Designing a minibinder against a Tdi1 domain protein

The target is the T6SS immunity protein Tdi1 C-terminal domain-containing protein from Planctomycetia.

Target sequence: MEITLNDLTINPEGIDIDELLNDWAWAMPEPMRPVLLTALGDLFAQGESGAVYFIDVIEGDIRPVAEDGSTFEELLSDTEFVTDHLFPARVVELRDAGIELEANQVYSHQQPLVLGGSDELENYETSEVSVYISILGQIHEQVKDLPEGTVISDVEIEDIE

Starting binder sequence: LSEEDRDLSLPERLFKLLYGEHPVEIYVGEPPEGMTDEEYFEYLLKRYKEYRRERREEKRRIR

Predicted structure:
Amino acid sequence: MEITLNDLTINPEGIDIDELLNDWAWAMPEPMRPVLLTALGDLFAQGESGAVYFIDVIEGDIRPVAEDGSTFEELLSDTEFVTDHLFPARVVELRDAGIELEANQVYSHQQPLVLGGSDELENYETSEVSVYISILGQIHEQVKDLPEGTVISDVEIEDIE
Amino acid sequence: LSEEDRDLSLPERLFKLLYGEHPVEIYVGEPPEGMTDEEYFEYLLKRYKEYRRERREEKRRIR
Repeated sequence: MEITLNDLTINPEGIDIDELLNDWAWAMPEPMRPVLLTALGDLFAQGESGAVYFIDVIEGDIRPVAEDGSTFEELLSDTEFVTDHLFPARVVELRDAGIELEANQVYSHQQPLVLGGSDELENYETSEVSVYISILGQIHEQVKDLPEGTVISDVEIEDIE
Repeated sequence: LSEEDRDLSLPERLFKLLYGEHPVEIYVGEPPEGMTDEEYFEYLLKRYKEYRRERREEKRRIR
């Protein structure tokens, strides 16, 4: 299997980085700014402390991965780190299934996993990254305290404009 | 590595490295010794699926 970091990440050109995480403030341990966007719609962000966090957009959680930017840059050359955060095998599987990313797109679930969607190839599509991150942030905020099996009709999505 | 690059912020350095005029391709996912490409792909896919299961189990325990 041959895949590169370019294949696993999204070019941020044309994306409003400063507004990307507005709907994720509820989950943040500190103010932070995106530093690397992944093809599966997750991202890394650097906090004001200098710590780098992984934002798992699919699962709706944020965790620290590096104490500073230099440590994070080194981790991008670590095969185990890349495997466990950028998930190259799933990305290859999606690409080989003919799902192609256009500019500013990420792989996304047609029905979010948090709303009962499956993590199967049939439930994948592509979405514009800013829309995707905003919608998932709003969904996770509304469902974070709900019991498993709760009816989802009570979740509301605001316009991201 | 350019001397000018040391003054860049982390996102600027990563952008230049991955998406600049002369992007560097960094290859990942090479199989370890004694493993076929197919075996390695299936192993990595299994690790992905385990990650998804573990994160969902963690969230159930928190609730």

However plausible they look, the structures and binding effects described here are computed predictions, not measurements.

Problem: The binder's loop residue I26 rests against the target's L5, and their backbones share a hydrogen bond. What does I26Q do?

Solution: The predicted effect is positive, and I26Q is kept. Glutamine preserves the L5 contacts and adds a hydrogen bond to the backbone of target L76, while the binder's G29 and L44 pick up target M1. The amide probably helps by satisfying a backbone group that isoleucine cannot bond with.

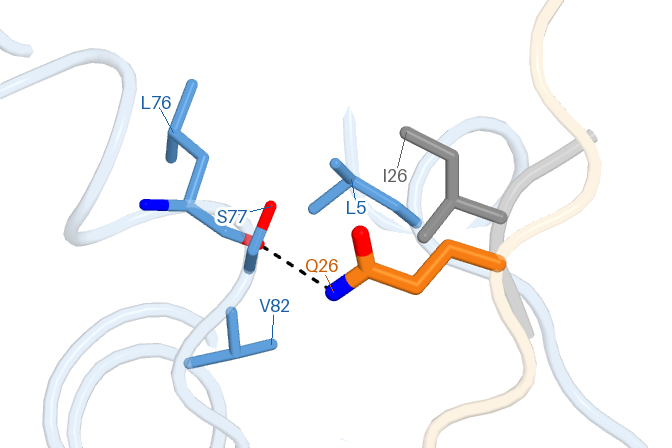
I26Q, with the old side chain in gray, the new one in orange, and target residues L5, L76, S77 and V82 in blue. Here and below, any dashes link polar atoms that lie close in one sampled model; the text goes by what most predictions agree on, which may be fewer bonds.

Problem: L17, in the binder's second helix, makes no lasting contact with the target. How does L17R fare?

Solution: This design also has a positive predicted effect and becomes the best so far. R17 hydrogen bonds to the target's S77 and the backbone of its E73. Arginine's length and polar tip seem to bridge a gap that leucine leaves open.

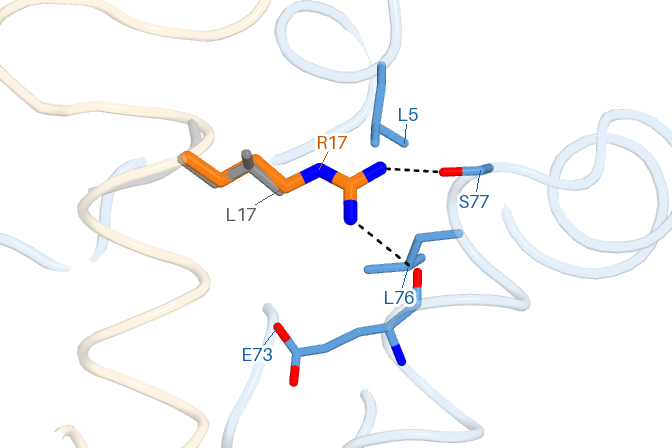
L17R with target residues L5, E73, L76 and S77.

Problem: The binder's Q26 touches target L5 and bonds to the backbone of L76. What happens with Q26Y?

Solution: The prediction is negative, so glutamine stays. Tyrosine holds on to L5 but loses the L76 bond. Its hydroxyl can form hydrogen bonds, but the rigid ring presumably cannot put it where the amide sits.

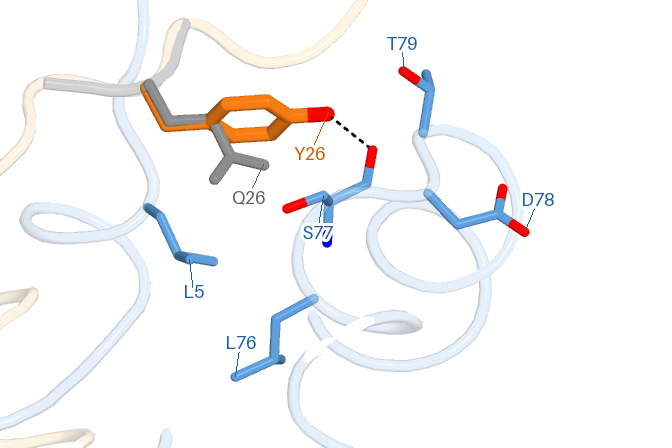
Q26Y beside target residues L5, L76, S77, D78 and T79.

Problem: R63, at the binder's C-terminus, only grazes the target's V114, V143 and L146. Does R63K make a difference?

Solution: It has a negative predicted effect and is dropped. Lysine lies against target K144, and the binder's F41 gains contact with target E93. Neighboring positive charges may be unfavorable, but arginine is positive too, so the contacts offer no clear explanation.

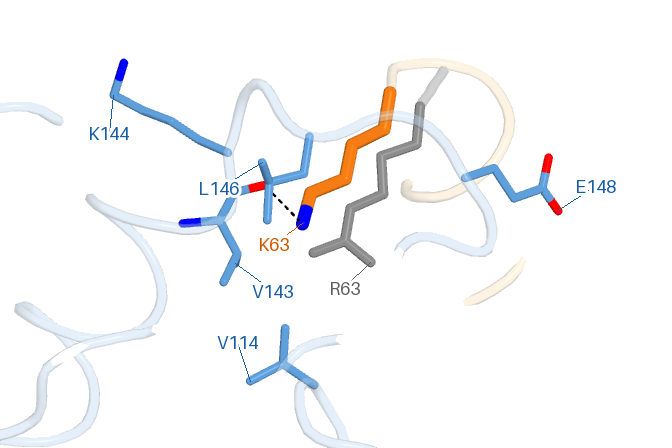
R63K among target residues V114, V143, K144, L146 and E148.

Problem: With R17 in place, the binder's Q26 still links target L5 and the L76 backbone. What comes of the reversal Q26I?

Solution: The predicted effect is strongly negative, and Q26 remains. Isoleucine keeps the L5 contacts and touches target S77, but the L76 bond disappears, and the binder's R13 loses its packing against target E73. The missing hydrogen bond is a likely contributor.

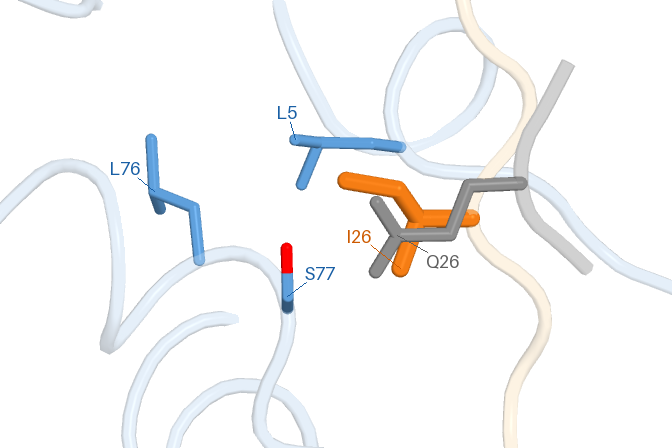
Q26I with target residues L5, L76 and S77.

Problem: F15, in the binder's second helix, sits against target P12, while Q26 engages target L5 and L76. How do F15Y and Q26I perform together?

Solution: The pair is predicted to have a negative effect, and neither is kept. Y15 retains P12 and adds a hydrogen bond to target E13, while I26 again lacks the L76 bond. The setback is smaller than with Q26I alone, so tyrosine may compensate in part, though it is not tested by itself.

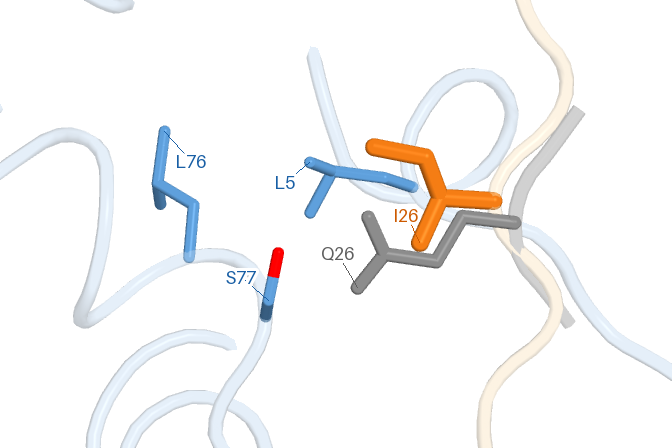
Q26I, from the paired substitution, near target residues L5, L76 and S77.

Problem: The binder's terminal R63 has only fleeting contact with target V114, V143 and L146. What if R63E reverses its charge?

Solution: The effect is negative in the prediction, so arginine stays. Glutamate lands near the target's E148, where like charges probably repel. Since lysine also loses ground, charge alone cannot explain the preference for arginine.

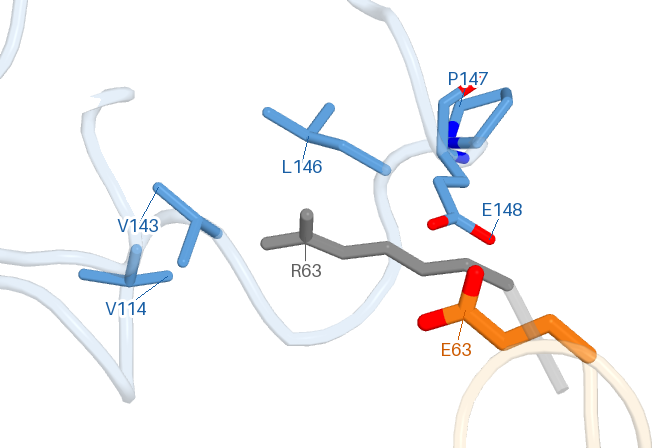
R63E with target residues V114, V143, L146, P147 and E148.

Problem: The binder's Q26 contacts target L5 and L76. Its R55, in the third helix, leans on target E59 and forms a salt bridge with D61, close to the target's own positively charged R63. What do Q26H and R55Y do together?

Solution: Their combined predicted effect is negative, and both are discarded. H26 still touches L5 but loses the hydrogen bonds to the L5 and L76 backbones. Y55 lies against E59 and D61, replacing the salt bridge with a hydrogen bond. Target E59 also gains a salt bridge to binder R56 and loses a bond to binder K59. Either substitution could be responsible.

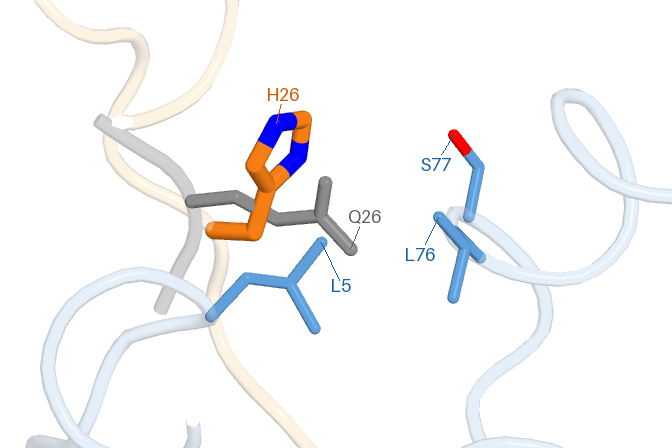
Q26H beside target residues L5, L76 and S77.

Problem: The binder's loop residue G29 shares a backbone hydrogen bond with target M1, and K49 in its third helix just brushes target R90. What is the result of G29M with K49Y?

Solution: The predicted effect is positive, and both join I26Q and L17R in the best design so far. M29 gives up the backbone bond but nestles among the target's M1, I3, P88 and A89. Y49 hydrogen bonds to target R90 and E93. Covering a nonpolar patch and replacing a positive charge near R90 could each help, and their contributions cannot be separated.

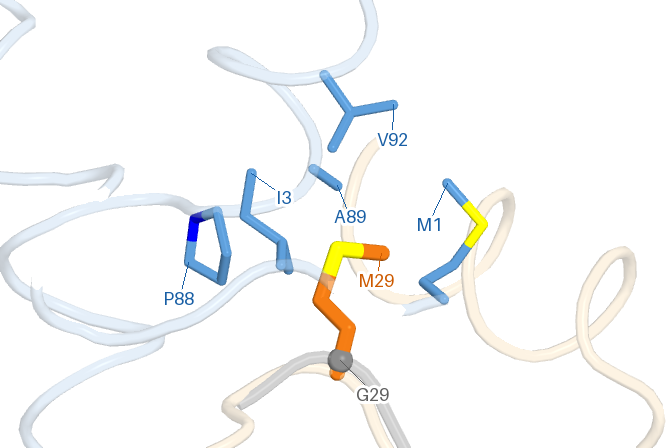
G29M with target residues M1, I3, P88, A89 and V92.

Problem: L45, in the binder's third helix, presses against target A89 and E93. How does L45P turn out?

Solution: A strongly negative effect is predicted, and leucine is retained. Proline touches A89 but not E93. Binder M29 loses target A89, and binder L18 loses its packing with target N6 and T9, although some contacts appear elsewhere. Proline lacks the backbone hydrogen that a helix uses for bonding, so it may distort this one and shift the wider interface.

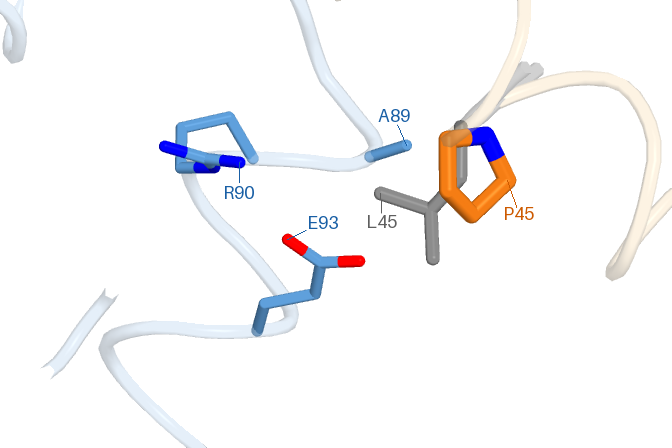
L45P near target residues A89, R90 and E93.

Problem: R13, in the binder's second helix, forms a salt bridge with target E73, and its loop residue Y27 lies on target E2 and T4. What follows from R13V with Y27F?

Solution: The prediction is strongly negative, so neither carries forward. V13 hardly reaches E73, and F27 moves over to the target's T79 and V82. The binder's L18 and Y19 also lose packing against target N6. The lost salt bridge, the relocated ring or both may account for the result.

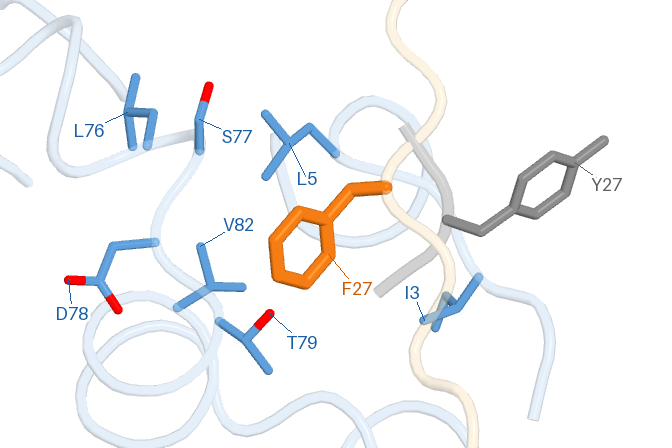
Y27F with nearby target residues including I3, L5, T79 and V82.

Problem: F41, in the binder's third helix, covers target A89, V92 and E93. What does F41L change?

Solution: The predicted effect is neutral, and the best design so far keeps F41. Leucine loses E93 but holds A89 and V92, which suggests that a smaller hydrophobic side chain serves this patch about equally well.

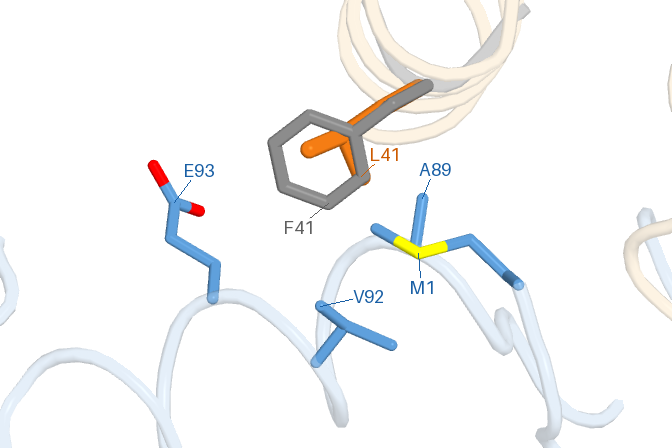
F41L with target residues M1, A89, V92 and E93.

Problem: R56, late in the binder's third helix, rests on target L113. How does R56P fare?

Solution: Essentially no change is predicted, and the substitution is not adopted. P56 leaves L113 and only skims target E59, while binder K59 gains a salt bridge to E59. Proline may cost less here than at position 45 because less of the helix lies beyond it.

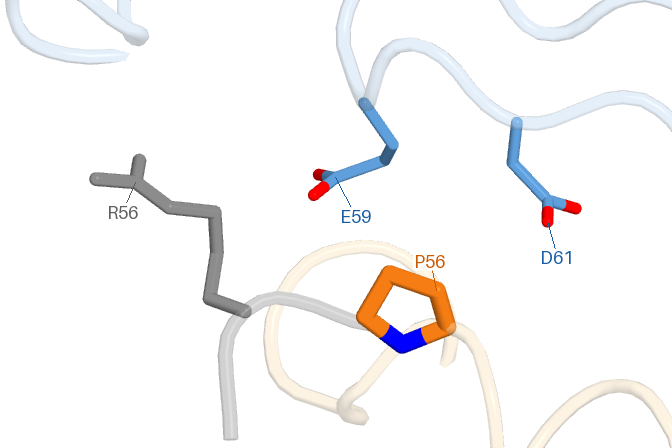
R56P, with the old binder overlaid on the new pose, near target residues E59 and D61.

Problem: In the binder that now includes M29 and Y49, Q26 still contacts target L5 and the L76 backbone. What does Q26I do in this setting?

Solution: Its predicted effect is negative, and glutamine stays. The L5 contacts survive, but the L76 bond goes, as does the bond from binder R17 to the backbone of target E73. This again points to the amide as a useful anchor.

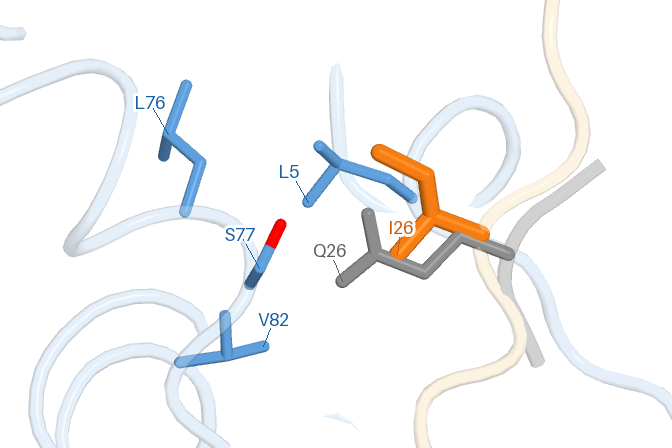
Q26I among target residues L5, L76, S77 and V82.

Problem: R60, near the end of the binder's third helix, makes only glancing contact with target E148. What about R60K?

Solution: The prediction is about even, so R60 is left in place. Lysine settles against E148, and binder K59 gains a salt bridge with target D61. These contacts bring no clear benefit, perhaps because charged groups near a helix end are already well served by water.

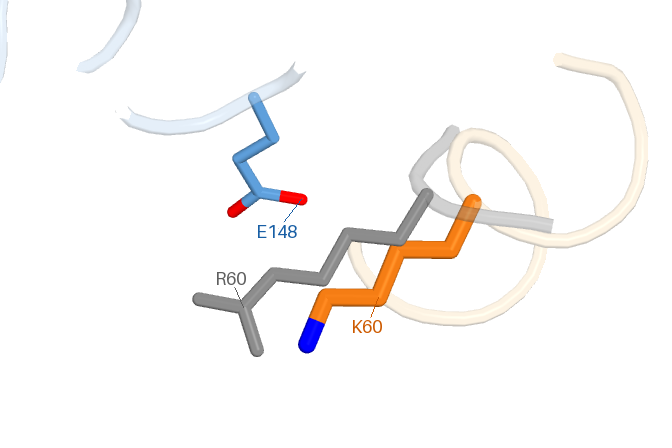
R60K beside target residue E148.

Problem: L14, in the binder's second helix, fits against the target's V35 and F72. What happens with L14Y?

Solution: The predicted effect is negative, and leucine stays. Tyrosine keeps F72 and reaches target L36, E73 and L76, but leaves V35. Binder R17 loses its hydrogen bonds to E73 and S77, so the larger ring probably crowds a useful neighbor.

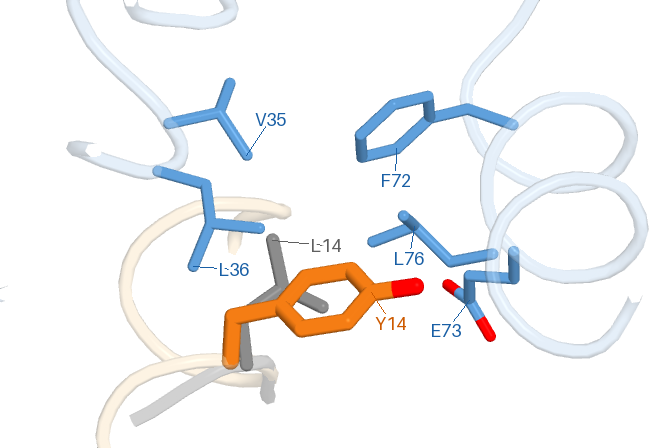
L14Y with target residues V35, L36, F72, E73 and L76.

The best design overall carries L17R, I26Q, G29M and K49Y. Relative to the start, the predicted effect is strongly positive, and the interface is modelled with confidence.

Final binder sequence: LSEEDRDLSLPERLFKRLYGEHPVEQYVMEPPEGMTDEEYFEYLLKRYYEYRRERREEKRRIR

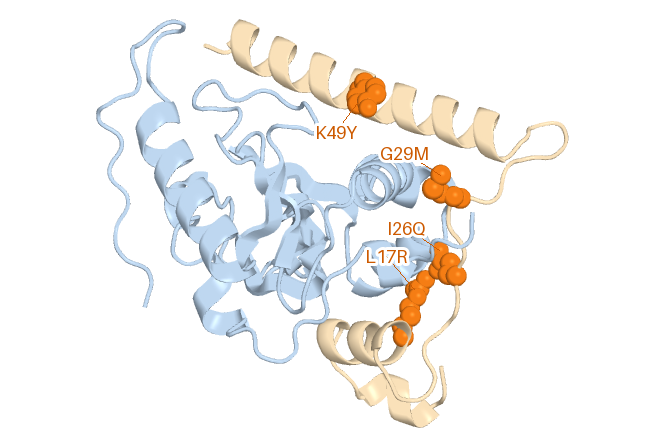
The final complex, with the target in pale blue, the binder in pale orange and the side chains that differ from the start as orange spheres.

The predictions favor a binder that holds this target with two helices and the loop between them. In the binder's second helix, L10, P11 and L14 supply nonpolar packing around target V35, with leucine preferred over tyrosine at 14. The binder's F15, L18 and Y19 cover the target's stretch from L5 to E13. Arginines at binder positions 13 and 17 provide long polar side chains that reach target E73 and, for R17, S77.

In the loop, the binder's Q26 and V28 pair backbone to backbone with target L5 and I3. Glutamine at 26 is the best-supported preference, probably because its amide also reaches the target's L76 backbone. Hydrophobic M29 is favored in combination with hydrogen-bonding Y49 in the third helix.

That helix presents hydrophobic side chains at 41, 44 and 45 around target A89, with phenylalanine or leucine acceptable at 41. Its Y48 and Y51 combine packing against target F87 with hydrogen bonds, while R47, R52 and R55 meet acidic target residues, though none of these is tested alone. Binder positions 56 and 60 tolerate the substitutions tried, whereas 63 favors arginine over lysine or glutamate. The predictions argue against proline at 45, a bulky ring at 14, replacing glutamine at 26, and combining R13V with Y27F.